Side-chain changes in a minibinder against a lipocalin-like protein

The target is the lipocalin-like domain-containing protein from Hoylesella buccalis.

Target sequence: MTSCGDDDSVEDISFVKGELYQTTWSGQQVYYDNQGNVKAVEHFYLEFQKEPTAYYIQTDEEDIQRKSFTYKIEGKMLYAVDGVIFGHWTILEKTKNKMTMQAFKPKKCLVVLNRIS

Starting sequence of the 80-residue minibinder: SPDIDFWIAFLESRLRRYGEYYTEEERRLLRRAIELLKELRAEGSEEVRERVRRLLAELERPAPSSAIADIAAALARANQ

This is the structural model for those sequences.
Amino acid sequence: MTSCGDDDSVEDISFVKGELYQTTWSGQQVYYDNQGNVKAVEHFYLEFQKEPTAYYIQTDEEDIQRKSFTYKIEGKMLYAVDGVIFGHWTILEKTKNKMTMQAFKPKKCLVVLNRIS
Amino acid sequence: SPDIDFWIAFLESRLRRYGEYYTEEERRLLRRAIELLKELRAEGSEEVRERVRRLLAELERPAPSSAIADIAAALARANQ
Repeated sequence: MTSCGDDDSVEDISFVKGELYQTTWSGQQVYYDNQGNVKAVEHFYLEFQKEPTAYYIQTDEEDIQRKSFTYKIEGKMLYAVDGVIFGHWTILEKTKNKMTMQAFKPKKCLVVLNRIS
Repeated sequence: SPDIDFWIAFLESRLRRYGEYYTEEERRLLRRAIELLKELRAEGSEEVRERVRRLLAELERPAPSSAIADIAAALARANQ
């Protein structure tokens, strides 16, 4: 029986050291309520520089200044101390141009990133 | 150590931003973890490292809350 492969063309779902360096992303953070419905969405841009340095612009606010935050990637995890995506994120999907990460703050929260450069 | 400083800042940020939504027990554990990491930064003795391991053992549970998971991750990574 020749079945369709279930091996997607999705990249490895772990971070590779240094892979975020000099990348920029358009992103949104989706907050869910207790019923699993979307409660709120935040929009932003991220710029990752050499670890631990990163920057963000939160587009849903009047203050559009580029702000810094610190980050670390290890295995399937992204840790951010501050900034719009602060927290402890597990990578769920990762392709060359898209990343989806999950945290609980305390309810489910997803960050979806689409690569700009 | 730069790594320990990162994990202290990580937990302090969690307490500042989300502390009001945690249970009293979760806040207490978070503060204990922060203080213990500060001791580890000041004196990385085996005695302090053993205290970190004992706190990690106290945190073991099935399906931990996000607060407990963040504390455990910070402690484990800082203590390596």

All structures and all statements about binding here come from calculation, not from experimental measurement.

The first mutant, F10L, alters the first helix of the binder and is predicted to be deleterious relative to the starting design, which serves as the parent until a mutant improves on it. Leucine keeps the position hydrophobic but gives up the aromatic ring. Neither sequence can be placed on the target with confidence, so the loss cannot be traced to a contact.

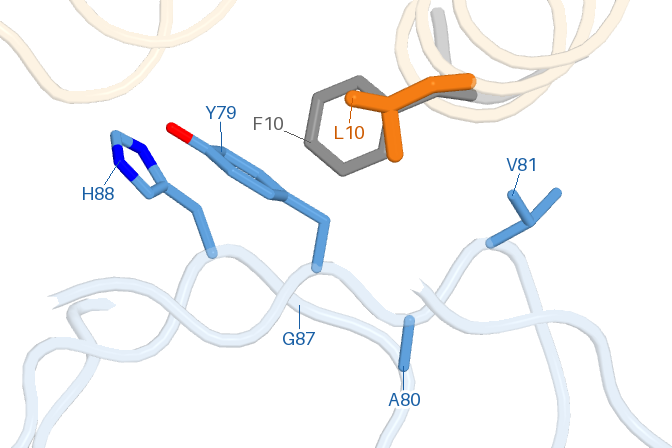
Binder change F10L, with the old side chain in gray, the new one in orange, and target residues Y79, A80, V81, G87 and H88 in blue. Here and below, any dashes link polar atoms that lie close in one sampled model; the text counts only contacts that most of the models share.

F10V, at the same position, is also disfavored by the calculation. Valine is smaller than leucine, and its β-branched side chain is less suited to a helix. Either property could matter, but the binding geometry remains too uncertain to say.

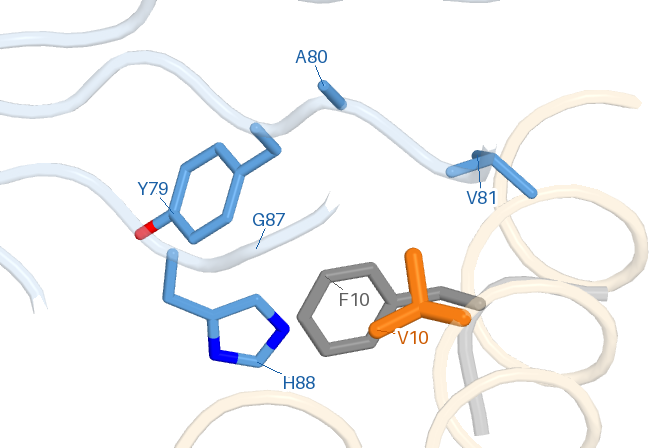
Binder change F10V, shown with target residues Y79, A80, V81, G87 and H88.

The next mutant carries F10Y and is predicted to be deleterious. Tyrosine retains the ring and adds only a hydroxyl group, which suggests that aromatic character alone is not enough. Again there is no reliable model of the complex to interpret, and the parent keeps F10.

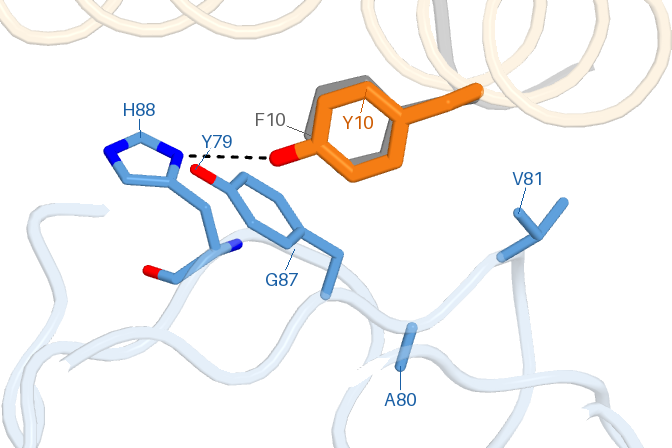
Binder change F10Y, shown with target residues Y79, A80, V81, G87 and H88.

R17H, further along the first helix, is predicted to be strongly beneficial. Whereas the arginine design has no well-defined placement, this mutant does, with H17 forming a hydrogen bond to target D82 and resting against target F86, both loop residues. The compact imidazole ring offers polar nitrogens to a carboxylate and a flat face to an aromatic neighbor, and it plausibly serves this mixed site better than a long, flexible arginine. The R17H mutant becomes the parent.

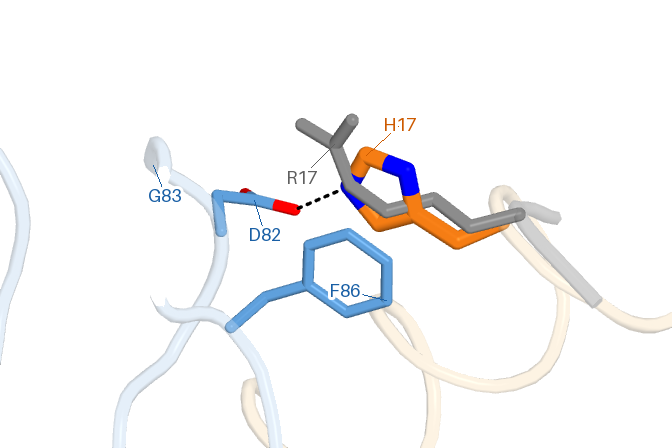
Binder change R17H, shown with target residues D82, G83 and F86.

On this parent, W7Y, near the start of the first helix, is disfavored by the calculation. W7 lies against the target strand residues K72 and Y79, and tyrosine keeps those contacts while adding a hydrogen bond to target E74. Elsewhere, however, binder F10 loses its contact with target V81. The new hydrogen bond may be too little compensation for a smaller ring and the lost packing, and W7 is retained.

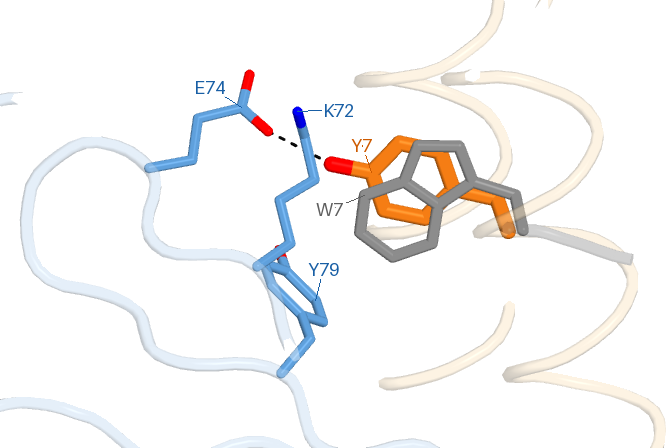
Binder change W7Y, shown with target residues K72, E74 and Y79.

The change Y18L, toward the far end of the first helix, is strongly favored by the calculation. Y18 contacts the target loop residues F86, K105 and P106 and forms a hydrogen bond to the backbone of K105. Leucine keeps only the packing with F86 and K105, so the contacts alone do not explain the gain. One possibility is that a shorter nonpolar side chain fits these loops more comfortably and has no hydroxyl to strip of water. The new parent carries R17H and Y18L.

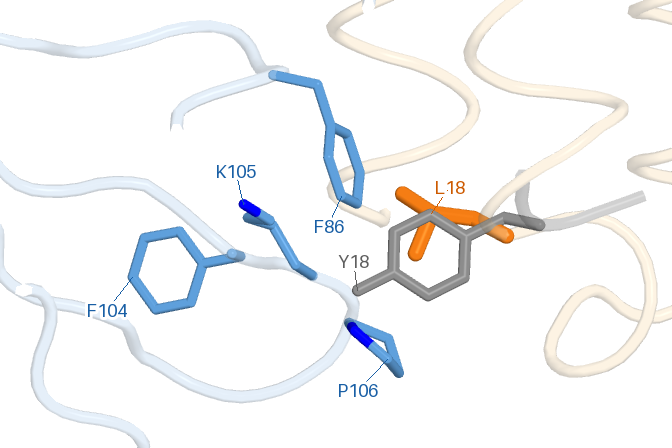
Binder change Y18L, shown with target residues F86, F104, K105 and P106.

E25D, in the second helix, is predicted to be neutral. Neither glutamate nor aspartate makes a persistent contact with the target. Shortening a side chain away from the interface while preserving its charge would be expected to matter little, and the change is not carried forward.

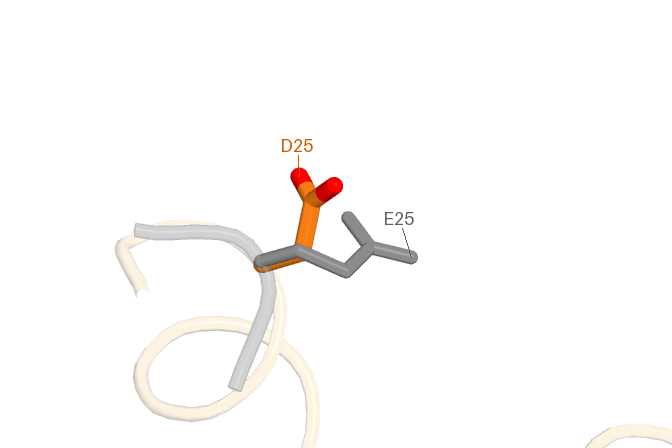
Binder change E25D, with no target residue near enough to be drawn.

W7Y, now made on the parent that contains L18, is again predicted to be deleterious. As before, tyrosine preserves the packing with target K72 and Y79 and gains a hydrogen bond to target E74. This time no contact is lost elsewhere, so the earlier separation of binder F10 from target V81 is unlikely to be the whole explanation. In these two backgrounds, the broader indole surface may be worth more than the added polar contact.

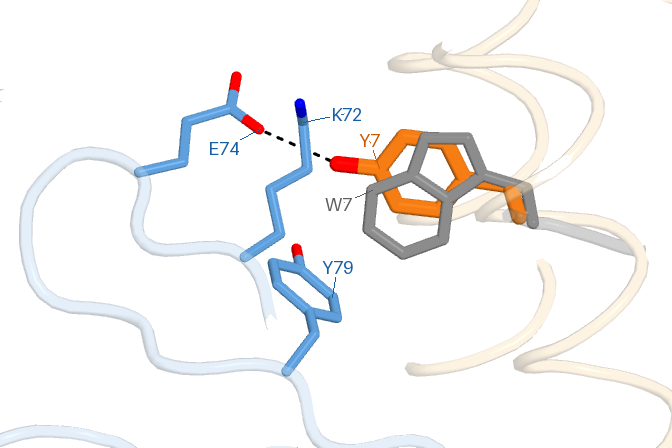
Binder change W7Y in the L18 background, shown with target residues K72, E74 and Y79.

The mutant W7L is strongly disfavored. Unlike tryptophan, leucine fails to hold target K72 and Y79 and finds no other lasting partner. Binder F10 also loses target V81, while R77 in the binder's fourth helix comes close to the similarly charged target K72. Removing the ring thus appears to disturb the interface beyond position 7 itself, and hydrophobicity alone does not replace it.

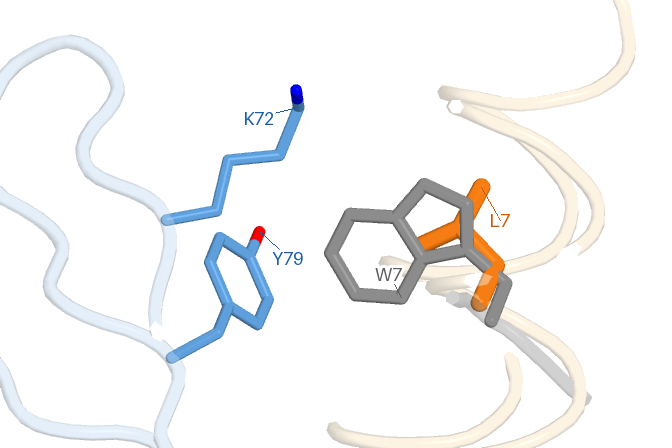
Binder change W7L, shown with target residues K72 and Y79.

With W7K, the predicted effect is strongly deleterious as well. The packing of tryptophan against target K72 and Y79 disappears, and the new lysine puts a positive charge near that of K72. An aromatic ring can lie along the hydrocarbon part of a lysine side chain, whereas a second lysine probably adds repulsion to the cost of the lost packing. The parent is unchanged.

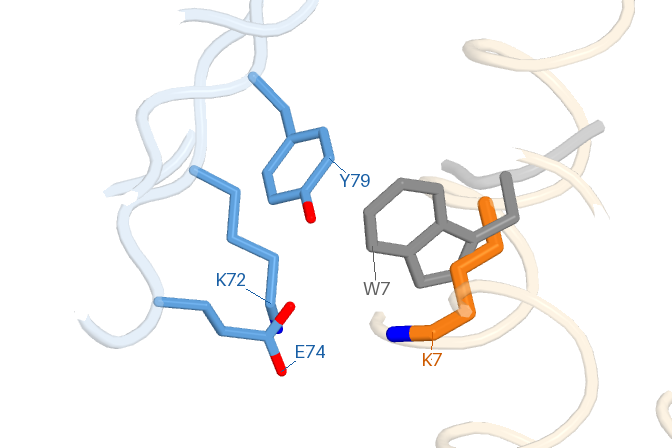
Binder change W7K, shown with target residues K72, E74 and Y79.

The next mutant combines W7Y, R14Q and L56E, and it is predicted to be beneficial. Y7 lies against target K72 and Y79 just as W7 does. In the first helix, R14 forms a hydrogen bond to the backbone of target F104, whereas Q14 only grazes target F86, G87 and H88. Position 56, in the third helix, has no sustained contact with the target as either leucine or glutamate. Meanwhile, target V81 exchanges its contact with binder F10 for one with binder S13.

These contacts offer no clear cause for the gain, and no single change can be credited. A small adjustment of the first helix could contribute, as could the binder's more negative charge near a site that includes target K72 and K105. All three changes pass into the new parent alongside R17H and Y18L.

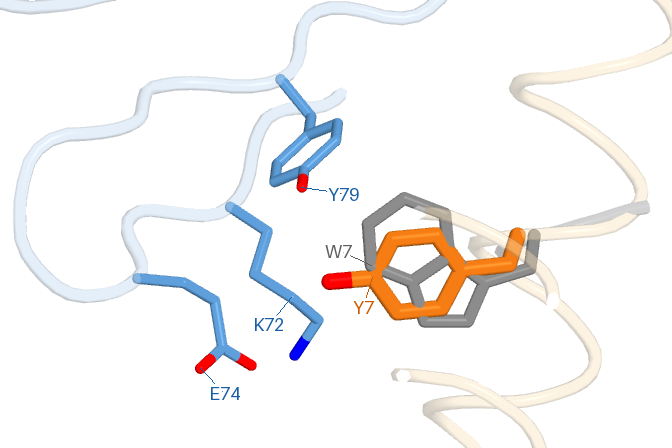
Binder change W7Y from the triple mutant, shown with target residues K72, E74 and Y79.

A mutant combining F6M, D70E and R77E is strongly disfavored by the calculation. In the parent, F6 in the first helix nestles among the target strand residues T70, Y71, K72, Y79 and V81. From the fourth helix, binder D70 touches target H88 and forms a hydrogen bond to it, while binder R77 lies against target E74. The mutant can no longer be positioned reliably on the target. Loss of the ring, lengthening of the acid and placement of a negative charge near E74 are all plausible causes, but this comparison cannot separate them. None of the changes is kept.

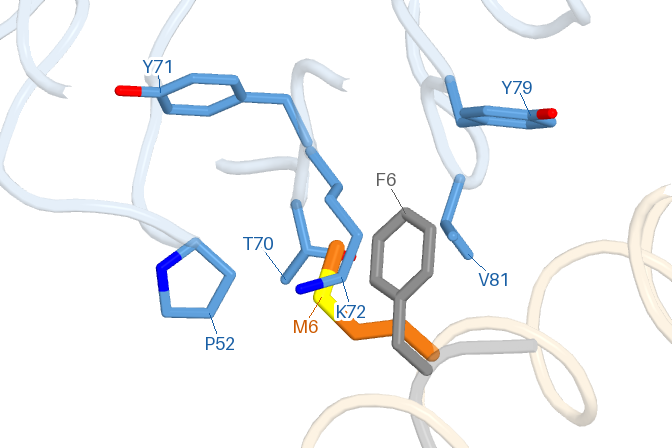
Binder change F6M, with the mutant superimposed on the parent's pose and target residues P52, T70, Y71, K72, Y79 and V81 drawn.

L18N is predicted to be strongly deleterious. Leucine sits against target F86 and K105, whereas asparagine makes only glancing contact with them. Binder A9 also loses target V81, and a new contact between binder S66 and target F104 evidently does not compensate. Asparagine is close to leucine in size but polar, and it is a poorer helix former. Taken with the result for tyrosine, this suggests that the site prefers a medium-sized nonpolar side chain, and L18 stays.

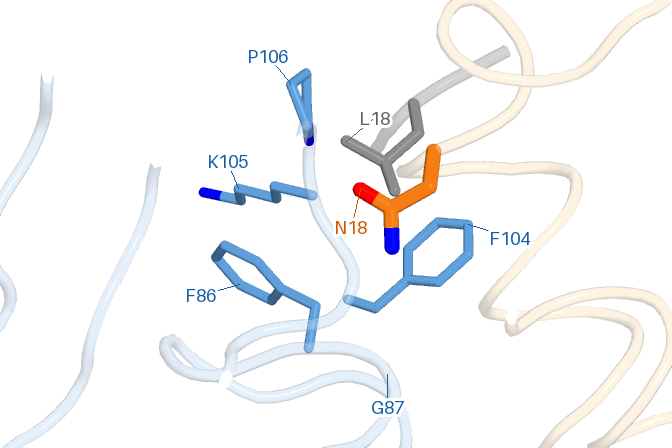
Binder change L18N, shown with target residues F86, G87, F104, K105 and P106.

The calculation strongly disfavors the single change F6I. Phenylalanine spans the target surface formed by T70, Y71, K72, Y79 and V81, but with isoleucine no dependable binding geometry remains. A β-branched aliphatic side chain probably cannot cover these strands as the flat ring does. This sensitivity makes F6M a credible contributor to the earlier loss, although it does not clear D70E or R77E. The parent keeps F6.

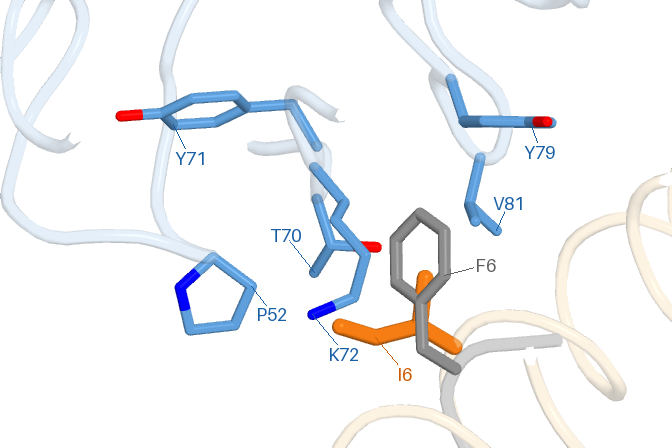
Binder change F6I, with the mutant superimposed on the parent's pose and target residues P52, T70, Y71, K72, Y79 and V81 drawn.

For F10E, the prediction is strongly deleterious. In the current parent, F10 rests on target Y79, G87 and H88. With glutamate the binder sits differently on the target, and the new side chain merely brushes F86, G87 and H88. Because glycine has no side chain, G87 may leave room for a ring to approach the strand closely, where a carboxylate would lose water with little in return. The change is not retained.

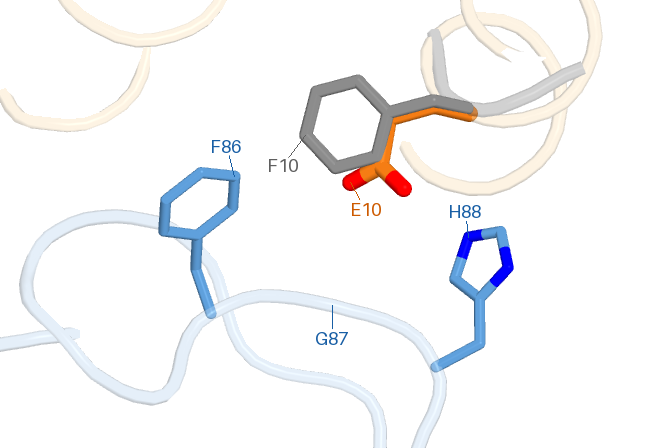
Binder change F10E, with the parent binder superimposed on the new pose and target residues F86, G87 and H88 drawn.

The reversion Y7W is predicted to be neutral, and the parent keeps Y7. Both rings lie against target K72 and Y79, and in this background they appear interchangeable. The benefit of the W7Y, R14Q and L56E mutant therefore probably comes from R14Q, L56E or the two together. The result also shows that a preference seen in one parent, here for tryptophan, need not survive changes elsewhere.

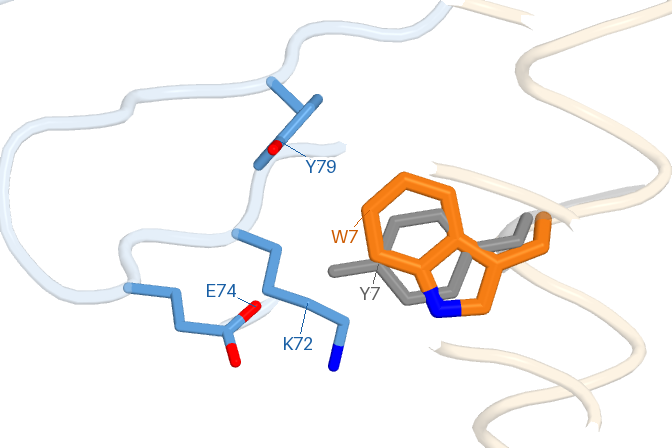
Binder change Y7W, shown with target residues K72, E74 and Y79.

The best design overall carries W7Y, R14Q, R17H, Y18L and L56E. It is strongly favored over the starting design by the calculation, and its interface is predicted with confidence.

Final sequence: SPDIDFYIAFLESQLRHLGEYYTEEERRLLRRAIELLKELRAEGSEEVRERVRRLEAELERPAPSSAIADIAAALARANQ

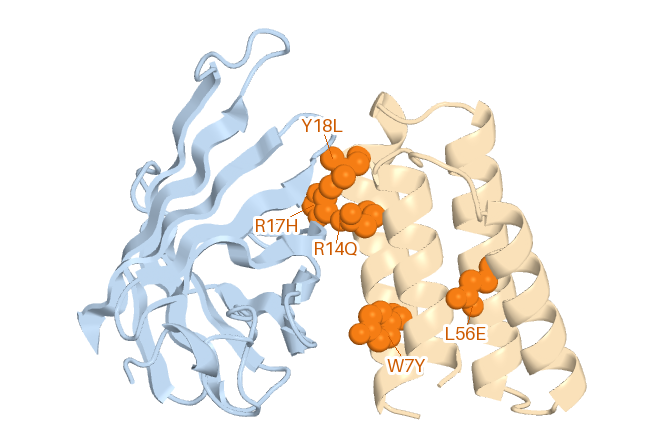
The whole final complex, with the target in pale blue, the binder in pale orange, and side chains that differ from the start as orange spheres.

Against this target, the predictions favor a binder whose first helix lays aromatic rings across the strands and presents more compact side chains to the adjoining loops. They favor phenylalanine at binder position 6, against target T70, Y71, K72, Y79 and V81, and again at position 10, against target Y79, G87 and H88. Position 7 calls for tryptophan or, depending on the background, tyrosine against target K72 and Y79. At the loops, the largest predicted gains come from histidine at position 17, which engages target D82 and F86, and leucine at position 18, which meets target F86 and K105.

Other modelled contacts surround this core, although none is tested by a single change. Binder D3 and R16 form salt bridges with target K72 and D82, respectively. Binder A9 and S13 cover target V81, with S13 also hydrogen bonding to D82, and binder Y21 rests on target P106. From the fourth helix, D70 and R77 reach target H88 and E74.

The predictions argue against aliphatic replacements for the rings at binder positions 6, 7 and 10, a positive charge beside target K72, a carboxylate at position 10 and a small polar residue at position 18. They also give little reason to pursue a hydrogen bond for its own sake, since at positions 7 and 18 the fit of the side chain appears to matter more.